# Side-chain requirements of a minibinder against a tryptophan 2,3-dioxygenase family protein

The target was a tryptophan 2,3-dioxygenase family protein from Streptomyces.

Target sequence: MPVNQYEQYLHLPELLRLQHPRAGELGEAVGASETFFIVVHQSAELLLRQLLVDLGAAVRACERGAREWSDTETGLRRAAAVMRMLREHVETLDHLPRAHFLAFREFLGTASAGESVQFAKVFALFGAGGPLGAPAREPGRGSAGGRAVPESVTAGFEEVRRELRRWQEAHITLVERLIGDAKGTGGTDGVSWLRSRLLPVAEADAGDGSSAHPEEGPA

Starting binder sequence: RDFDFDDDADFYDLYFAFMDAVDTLDPEELAELMTEASRHNERFREFALDFLEYYPNDELLDRLEELNPGDGERVRAYAELREDREDFRDAFI

Modelled complex:
Amino acid sequence: MPVNQYEQYLHLPELLRLQHPRAGELGEAVGASETFFIVVHQSAELLLRQLLVDLGAAVRACERGAREWSDTETGLRRAAAVMRMLREHVETLDHLPRAHFLAFREFLGTASAGESVQFAKVFALFGAGGPLGAPAREPGRGSAGGRAVPESVTAGFEEVRRELRRWQEAHITLVERLIGDAKGTGGTDGVSWLRSRLLPVAEADAGDGSSAHPEEGPA
Amino acid sequence: RDFDFDDDADFYDLYFAFMDAVDTLDPEELAELMTEASRHNERFREFALDFLEYYPNDELLDRLEELNPGDGERVRAYAELREDREDFRDAFI
């Protein structure tokens, strides 16, 4: 019921009624955990929407060429910040008790992150065939075949790529805690698949707080 | 929908058309778009395969096999994607 301009503009009555836990009969604590799970995923999809807007605009600017690059640079800085928020969202699920997840997971049916079009779009952008996949395919070629794209834009894309890799690492850690064998022996098939999909990035310097642990073991 | 691309459409023409349309297409329409765009550009075909690895919808993959018969490597890639989809779904977050 939108009673003011803020609520009407954001469609808050509709938005705040979209959380439909399936396992409410399992008790109040499990129900609260399922609501938390839903909210983290719904907010992640909203952040992915913004990430795709900004990355899409940046790829388009590089392909068509631009007279100035300030809007593209701002968009890429925002995209990197949004990707960092997405990583923090995954890490927030550390506060989801494993016992609660296992209890409500039986009610999810076939629902999975593998059915998200937005995640698929983001990973395809950085895939080998995508606009941001390999150095030979970098968007710096978009200015009518010229190399007019500033280094700040190329660096911006690489910052998003690094943050996406860090998201992947945080996600694997979470999945290992919630589903897999934390020892890694005979681990879940899903964790093995996720490790095989880790984006290649330049190694971060030792002592960089953004560096994932440990790079020598997995992959 | 009718996915009619210019004969000289390059990777980015196809890429933007795909990215703009994919949110509104059902699996059969998406398969038709991907098939038509892939005929125009091999790099787009590589991109589409990357997308399918993260979105291995059974109806989509079934339709793609119908539209592209006789592509042994492509069929194998689709089958592997379906098997890996089970692994991906186990990692649901």

All structures and binding outcomes described here were computed predictions, not experimental measurements.

## The glycine-rich loop and the region around target Trp193

The first design made two substitutions in the binder, Phe47His and Ala91Asn. Phe47 had rested against target Ala124 and Gly129, and Ala91 against target Gly190 and Leu194. In this variant, the predicted interaction was weakened, and the starting binder remained the current lead. His47 kept its neighbours, but Asn91 lost Leu194, suggesting that one or both sites preferred nonpolar side chains.

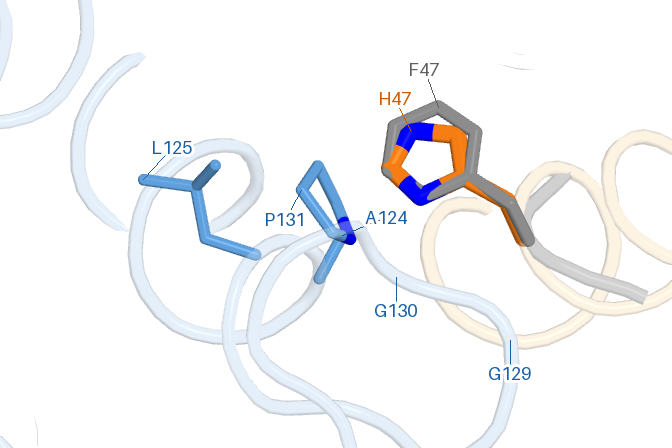
Phe47His beside target Ala124 and Gly129, with the old side chain gray, the new one orange and target residues blue. Throughout, dashed lines are the polar contacts of just the one model drawn; the text follows the consensus of the predictions, so the two can differ.

The second design combined Asp10Arg, Phe47Met, Asp87Asn and Phe92Tyr. The aspartates had faced like charges, target Glu63 and Asp189, while Phe92 had touched target Ala113. Modelled binding resembled that of the current lead, which was retained. Met47 preserved the phenylalanine's contacts, Tyr92 only grazed the target, and Arg10 and Asn87 found no steady partner. Removing the like-charge pairs brought no net benefit in this combination.

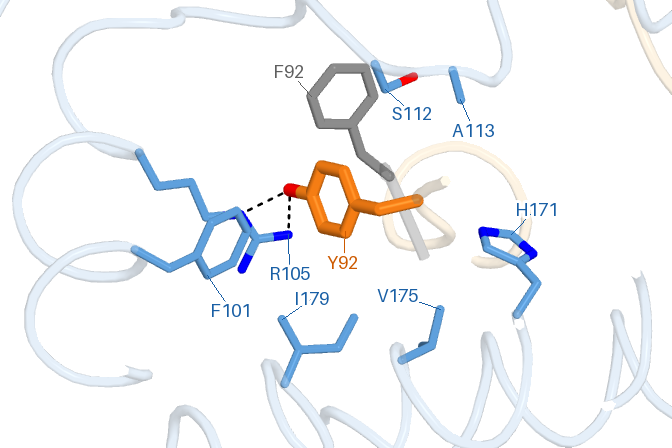
Phe92Tyr near target Ser112, Ala113 and His171.

Glu53Gln, Tyr54Gly, Phe88Val and Phe92Trp came next. Glu53 had formed a salt bridge with target Arg197, and Tyr54 and Phe88 had both met target Trp193. The binder was expected to bind about as tightly, and the current lead stood. In a shifted pose, Trp92 reached target Phe123, Trp167 and His171, a gain perhaps offset by reduced packing at Gly54 and Val88.

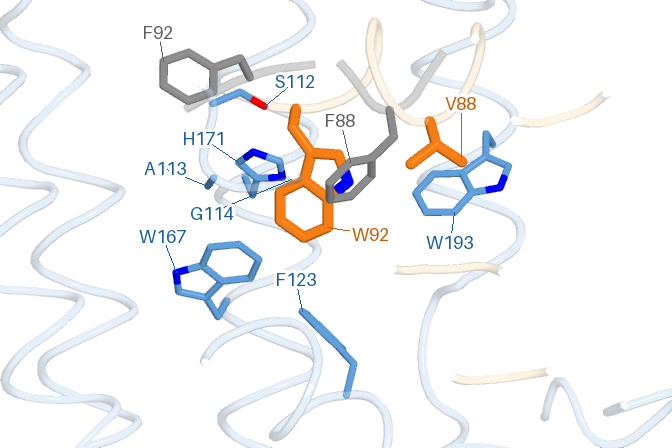
Phe92Trp and Phe88Val with target Phe123, Trp167 and Trp193.

The fourth design carried Phe16Glu, Tyr54Ala, Val75Ser and Phe92Trp. Phe16 had covered target Val59, Arg60 and Glu63, whereas Val75 had no steady contact. This variant was predicted to bind more avidly and became the current lead. Glu16 paired with target Arg64, Ala54 retained target Ala120, and Trp92 again met the aromatic cluster. Binder Ile93 gained a backbone hydrogen bond to target Ala113. The larger indole may have anchored the binder's tail, although no substitution was tested alone.

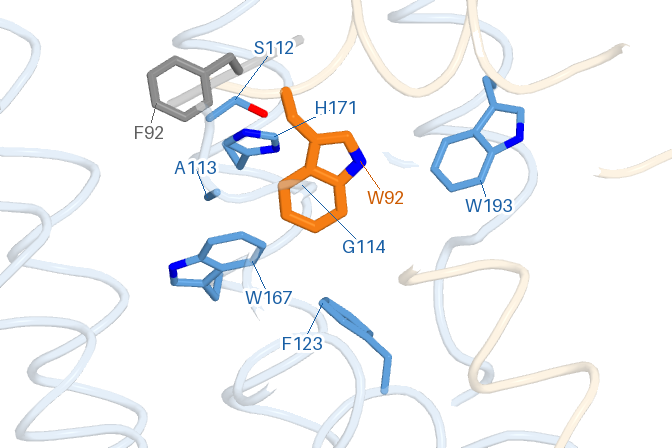
Phe92Trp among target Phe123, Trp167 and His171.

## The helix around target Lys121 and its flanking loops

Phe51Thr, Glu53Tyr, Ala54Asp and Ile93Thr were then introduced. Phe51 had lain across target Ala120, Lys121 and Ala124, and Ile93 in a hydrophobic pocket including target Phe37, Phe101, Val175 and Ile179. Relative to the current lead, the substitutions made a far poorer predicted binder and were discarded. The pose moved, Thr93 left the pocket and Thr51 scarcely reached the helix. Lost hydrophobic burial probably outweighed a new salt bridge from Asp54 to target Arg197.

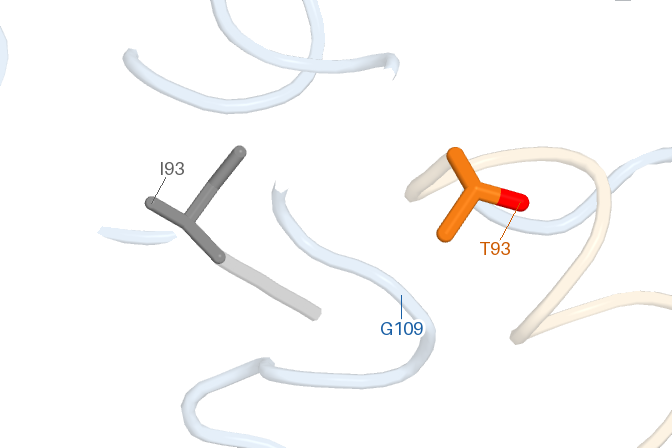
Ile93Thr near target Gly109, with the old binder laid onto the new pose.

The sixth design paired Met19Phe with Phe51Leu; both original residues had contacted target Lys121. The computed interaction was weakened, so neither was kept. Both replacements retained their predecessors' partners, and the contacts therefore did not explain the loss.

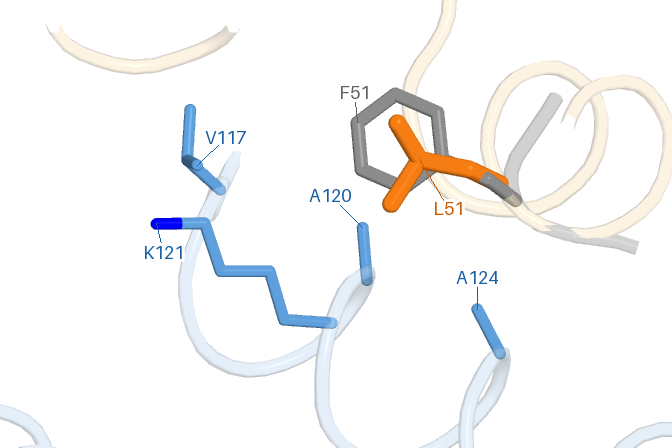
Phe51Leu against target Ala120, Lys121 and Ala124.

Asp23Asn, Ala54Glu, Tyr55Arg and Asp87Ala followed. Asp23 had formed a salt bridge with target Lys121, and Tyr55 had spanned target Glu115 to Val117 and Ala120. Predicted binding trailed far behind that of the current lead, which stayed. Asn23 lost the bridge and Arg55 kept only Ala120. Glu54 paired with target Arg197, but this apparently could not compensate.

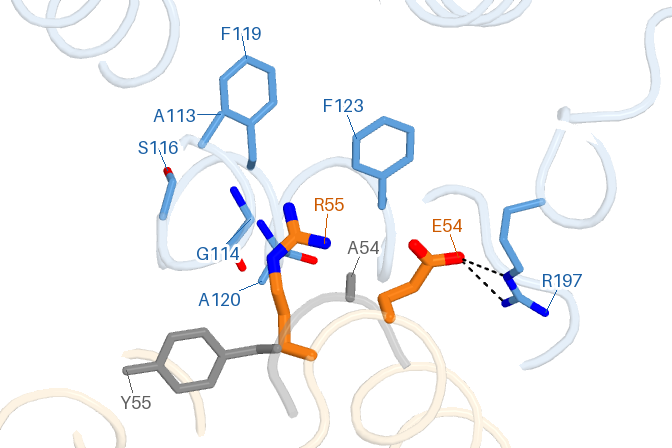
Tyr55Arg and Ala54Glu with target Ala120, Phe123 and Arg197.

The eighth design contained Asp50Ser and Pro56Ala. Asp50 had hydrogen-bonded to the backbone of target Ala128 and Gly129, while Pro56 had no steady partner. The binder was expected to bind more tightly, and both substitutions entered the current lead. Ser50 kept the bond to Ala128, Ala56 formed a backbone hydrogen bond with target Gly114, and binder Asp84 replaced Glu53 as the partner of target Arg197. Alanine has the amide hydrogen that proline lacks, which may have helped, though serine's contribution could not be separated.

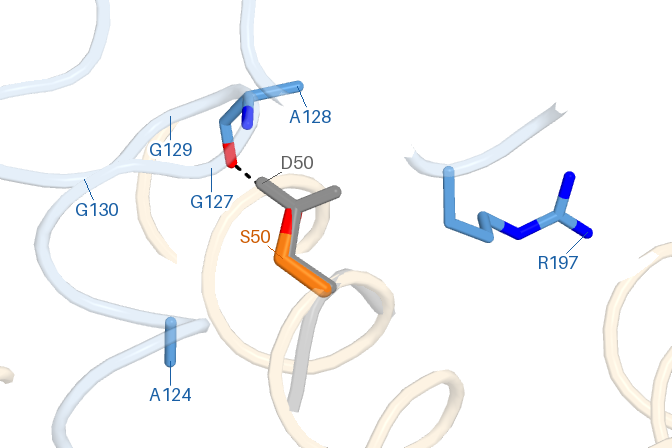
Asp50Ser beside target Gly127, Ala128 and Gly129.

## The hydrophobic pocket and the surface around target Pro131

Phe47Gly, Ser50Tyr, Asp90Glu and Ala91Phe were tried together. Phe47 and Ser50 had lined the target's glycine-rich loop, Asp90 had touched target Thr185, and Ala91 target Leu194. This variant was predicted to bind far less avidly than the current lead and was dropped. Gly47 barely met the loop, Tyr50 lost serine's hydrogen bond, and Phe91 reached target Val175 and Ile179. A loosened hold on the loop plausibly contributed.

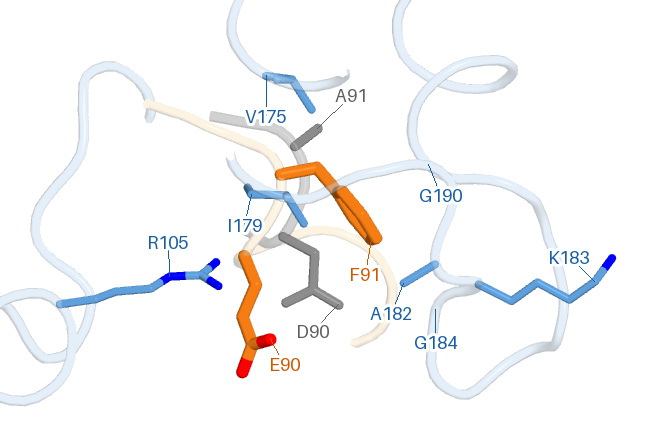
Ala91Phe and Asp90Glu near target Arg105, Val175 and Ile179.

The tenth design comprised Tyr15Val, Met19Asp, Asp23Val and Ile93Arg. Tyr15 had contacted target Val59, Leu125 and Pro131, Met19 and Asp23 had held target Lys121, and Ile93 had occupied the pocket. These substitutions made a much poorer modelled binder and were not retained. The pose changed, and although Asp19 paired with Lys121, Val15 lost contact and Arg93 lay outside the pocket, probably because burying a charge there is costly.

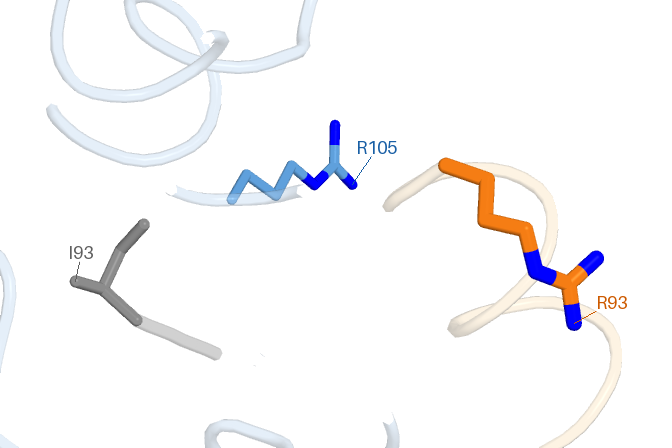
Ile93Arg near target Arg105, with the old binder superimposed on the new pose.

Glu16Arg, Phe51Glu, Phe88Asn and Ile93Leu replaced residues that had engaged target Arg64, Ala124, Trp193 and the pocket, respectively. The predicted interaction was greatly weakened, leaving the current lead in place. No reliable pose emerged, so charge repulsion and lost aromatic packing remained conjectures, and leucine could not be judged separately.

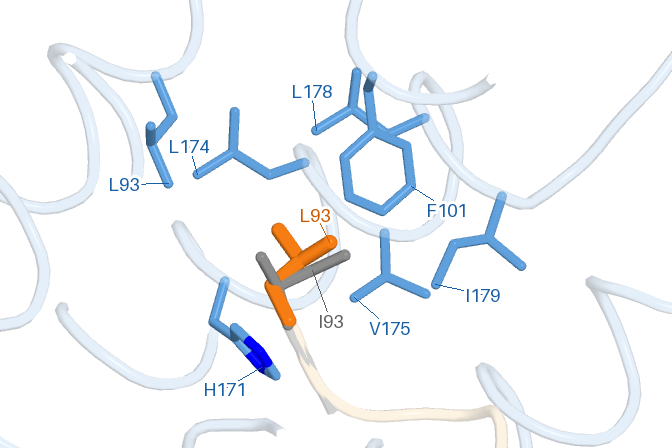
Ile93Leu with target Phe101, Val175 and Ile179.

The twelfth design introduced Tyr15Phe, Val22Asp, Ser50Ile and Tyr55Lys. Val22 and Tyr55 had shared target Val117. Computed binding fell well short of that of the current lead, which was kept. The binder shifted, Phe15 still touched target Leu125 and Pro131, and Ile50 lacked serine's hydrogen bond. Asp22 and Lys55 had no steady contacts, suggesting that charges suited the Val117 patch poorly.

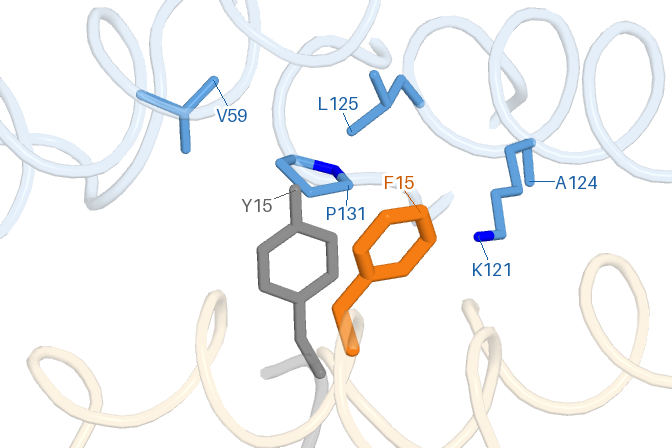
Tyr15Phe beside target Ala124, Leu125 and Pro131.

## The aromatic cluster and the surface around target Ala120

Arg43Lys, Phe47Tyr, Tyr55Ile and Trp92Phe came next. Arg43 had hydrogen-bonded to target Gly129 and Gly130, and Trp92 had occupied the aromatic cluster. The binder was expected to bind far less tightly and was set aside. Lys43 and Tyr47 left the loop, while Phe92 lost target Phe123 and Trp167. Even conservative replacements apparently failed to reproduce the fit.

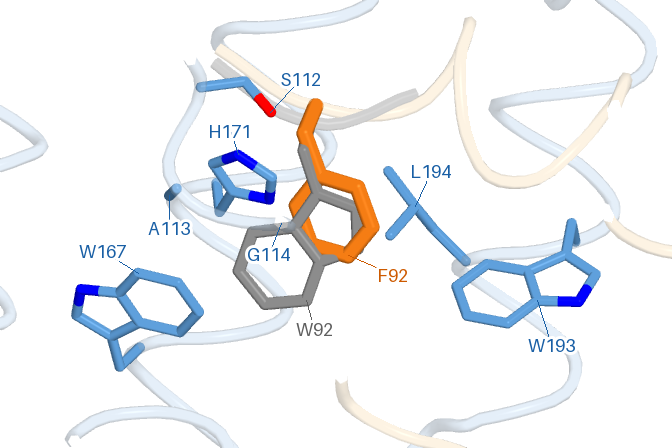
Trp92Phe among target Trp167, His171 and Trp193.

The fourteenth design combined Asp23Gln, Glu46Met, Tyr55Asn and Asp90Trp. Asp23 had paired with target Lys121, Glu46 had skimmed the glycine-rich loop, and Tyr55 had covered target Val117. The variant was predicted to bind much less avidly than the current lead and was not adopted. Gln23 hydrogen-bonded to Lys121, and Asn55 to the backbone of target Ser116. These bonds were perhaps poor replacements for a salt bridge and an aromatic surface.

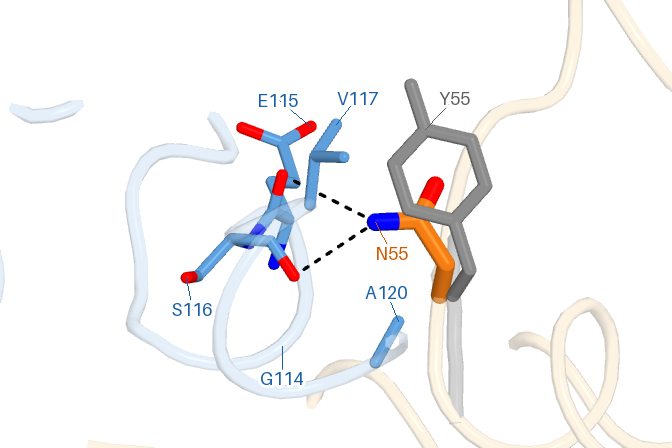
Tyr55Asn beside target Ser116, Val117 and Ala120.

Phe11Leu, Phe51Leu, Asp87Gln and Phe88Leu followed. Phe11 had touched target Pro131, Phe51 target Ala124, and Asp87 and Phe88 target Trp193. The substitutions made a far poorer predicted binder, so the current lead stood. Leu88 kept its partners, but Leu11 lost contact and Leu51 lost Ala124. Together with the earlier Phe51Leu design, this suggested that leucine could not match the broad ring.

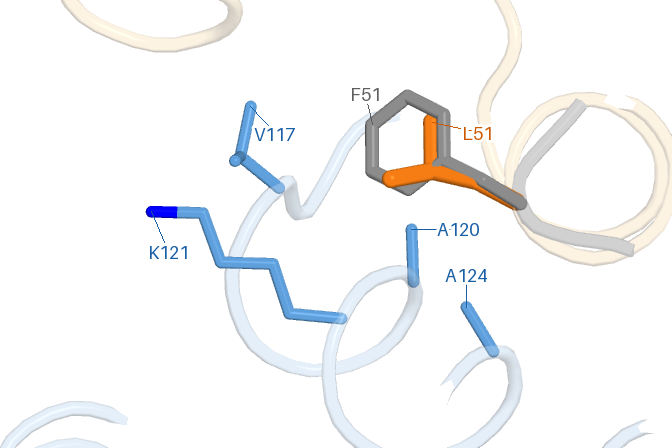
Phe51Leu with target Val117, Ala120 and Ala124.

The sixteenth design carried Phe47Arg, Ser50Leu, Glu53Phe and Trp92Tyr. Phe47 and Ser50 had hydrogen-bonded to target Ala128, Glu53 had brushed target Arg197, and Trp92 had contacted target Trp167. The modelled interaction was severely weakened, and the design was discarded. The binder could not be placed confidently, so no contacts were available to explain the result.

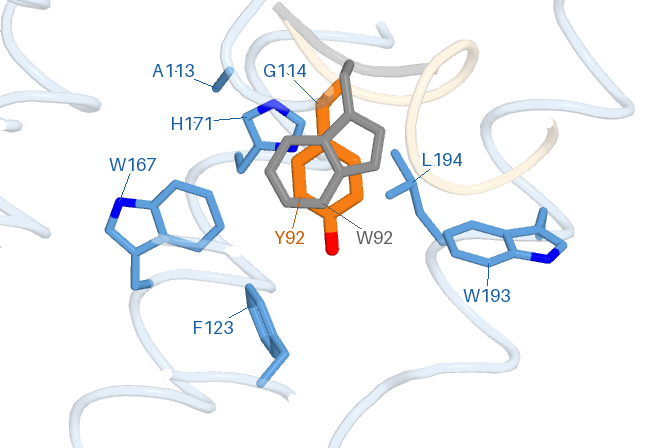
Trp92Tyr with target Phe123, Trp167 and His171.

## The interface as a whole

The best design carried Phe16Glu, Asp50Ser, Tyr54Ala, Pro56Ala, Val75Ser and Phe92Trp, and was predicted to bind better than the starting binder.

Its sequence was: RDFDFDDDADFYDLYEAFMDAVDTLDPEELAELMTEASRHNERFREFALSFLEAYANDELLDRLEELNPGDGERSRAYAELREDREDFRDAWI

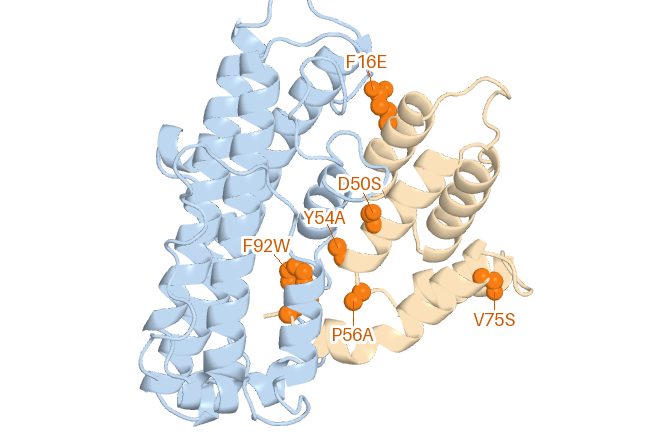
The final complex, with the target pale blue, the binder pale orange and substituted side chains as orange spheres.

The predictions favored a hydrophobic binder tail, with Trp92 in the target's aromatic cluster and Ile93 in the adjoining pocket. They also favored aromatic Phe47, Phe51 and Tyr55 along the target surface from Glu115 to Pro131, supported by binder Phe11, Tyr15 and Val22, with Phe88 against target Trp193. Small residues suited binder positions 50, 54 and 56, where Ser50 and Ala56 hydrogen-bonded to the target backbone. Acidic Glu16 and Asp23 complemented target Arg64 and Lys121.

The predictions disfavored designs with polar residues at binder position 93, nonaromatic residues at 51 or 55, or bulky residues at 50, and new salt bridges did not rescue designs that had lost hydrophobic packing. Because every design changed several residues, these preferences remained inferences from combinations.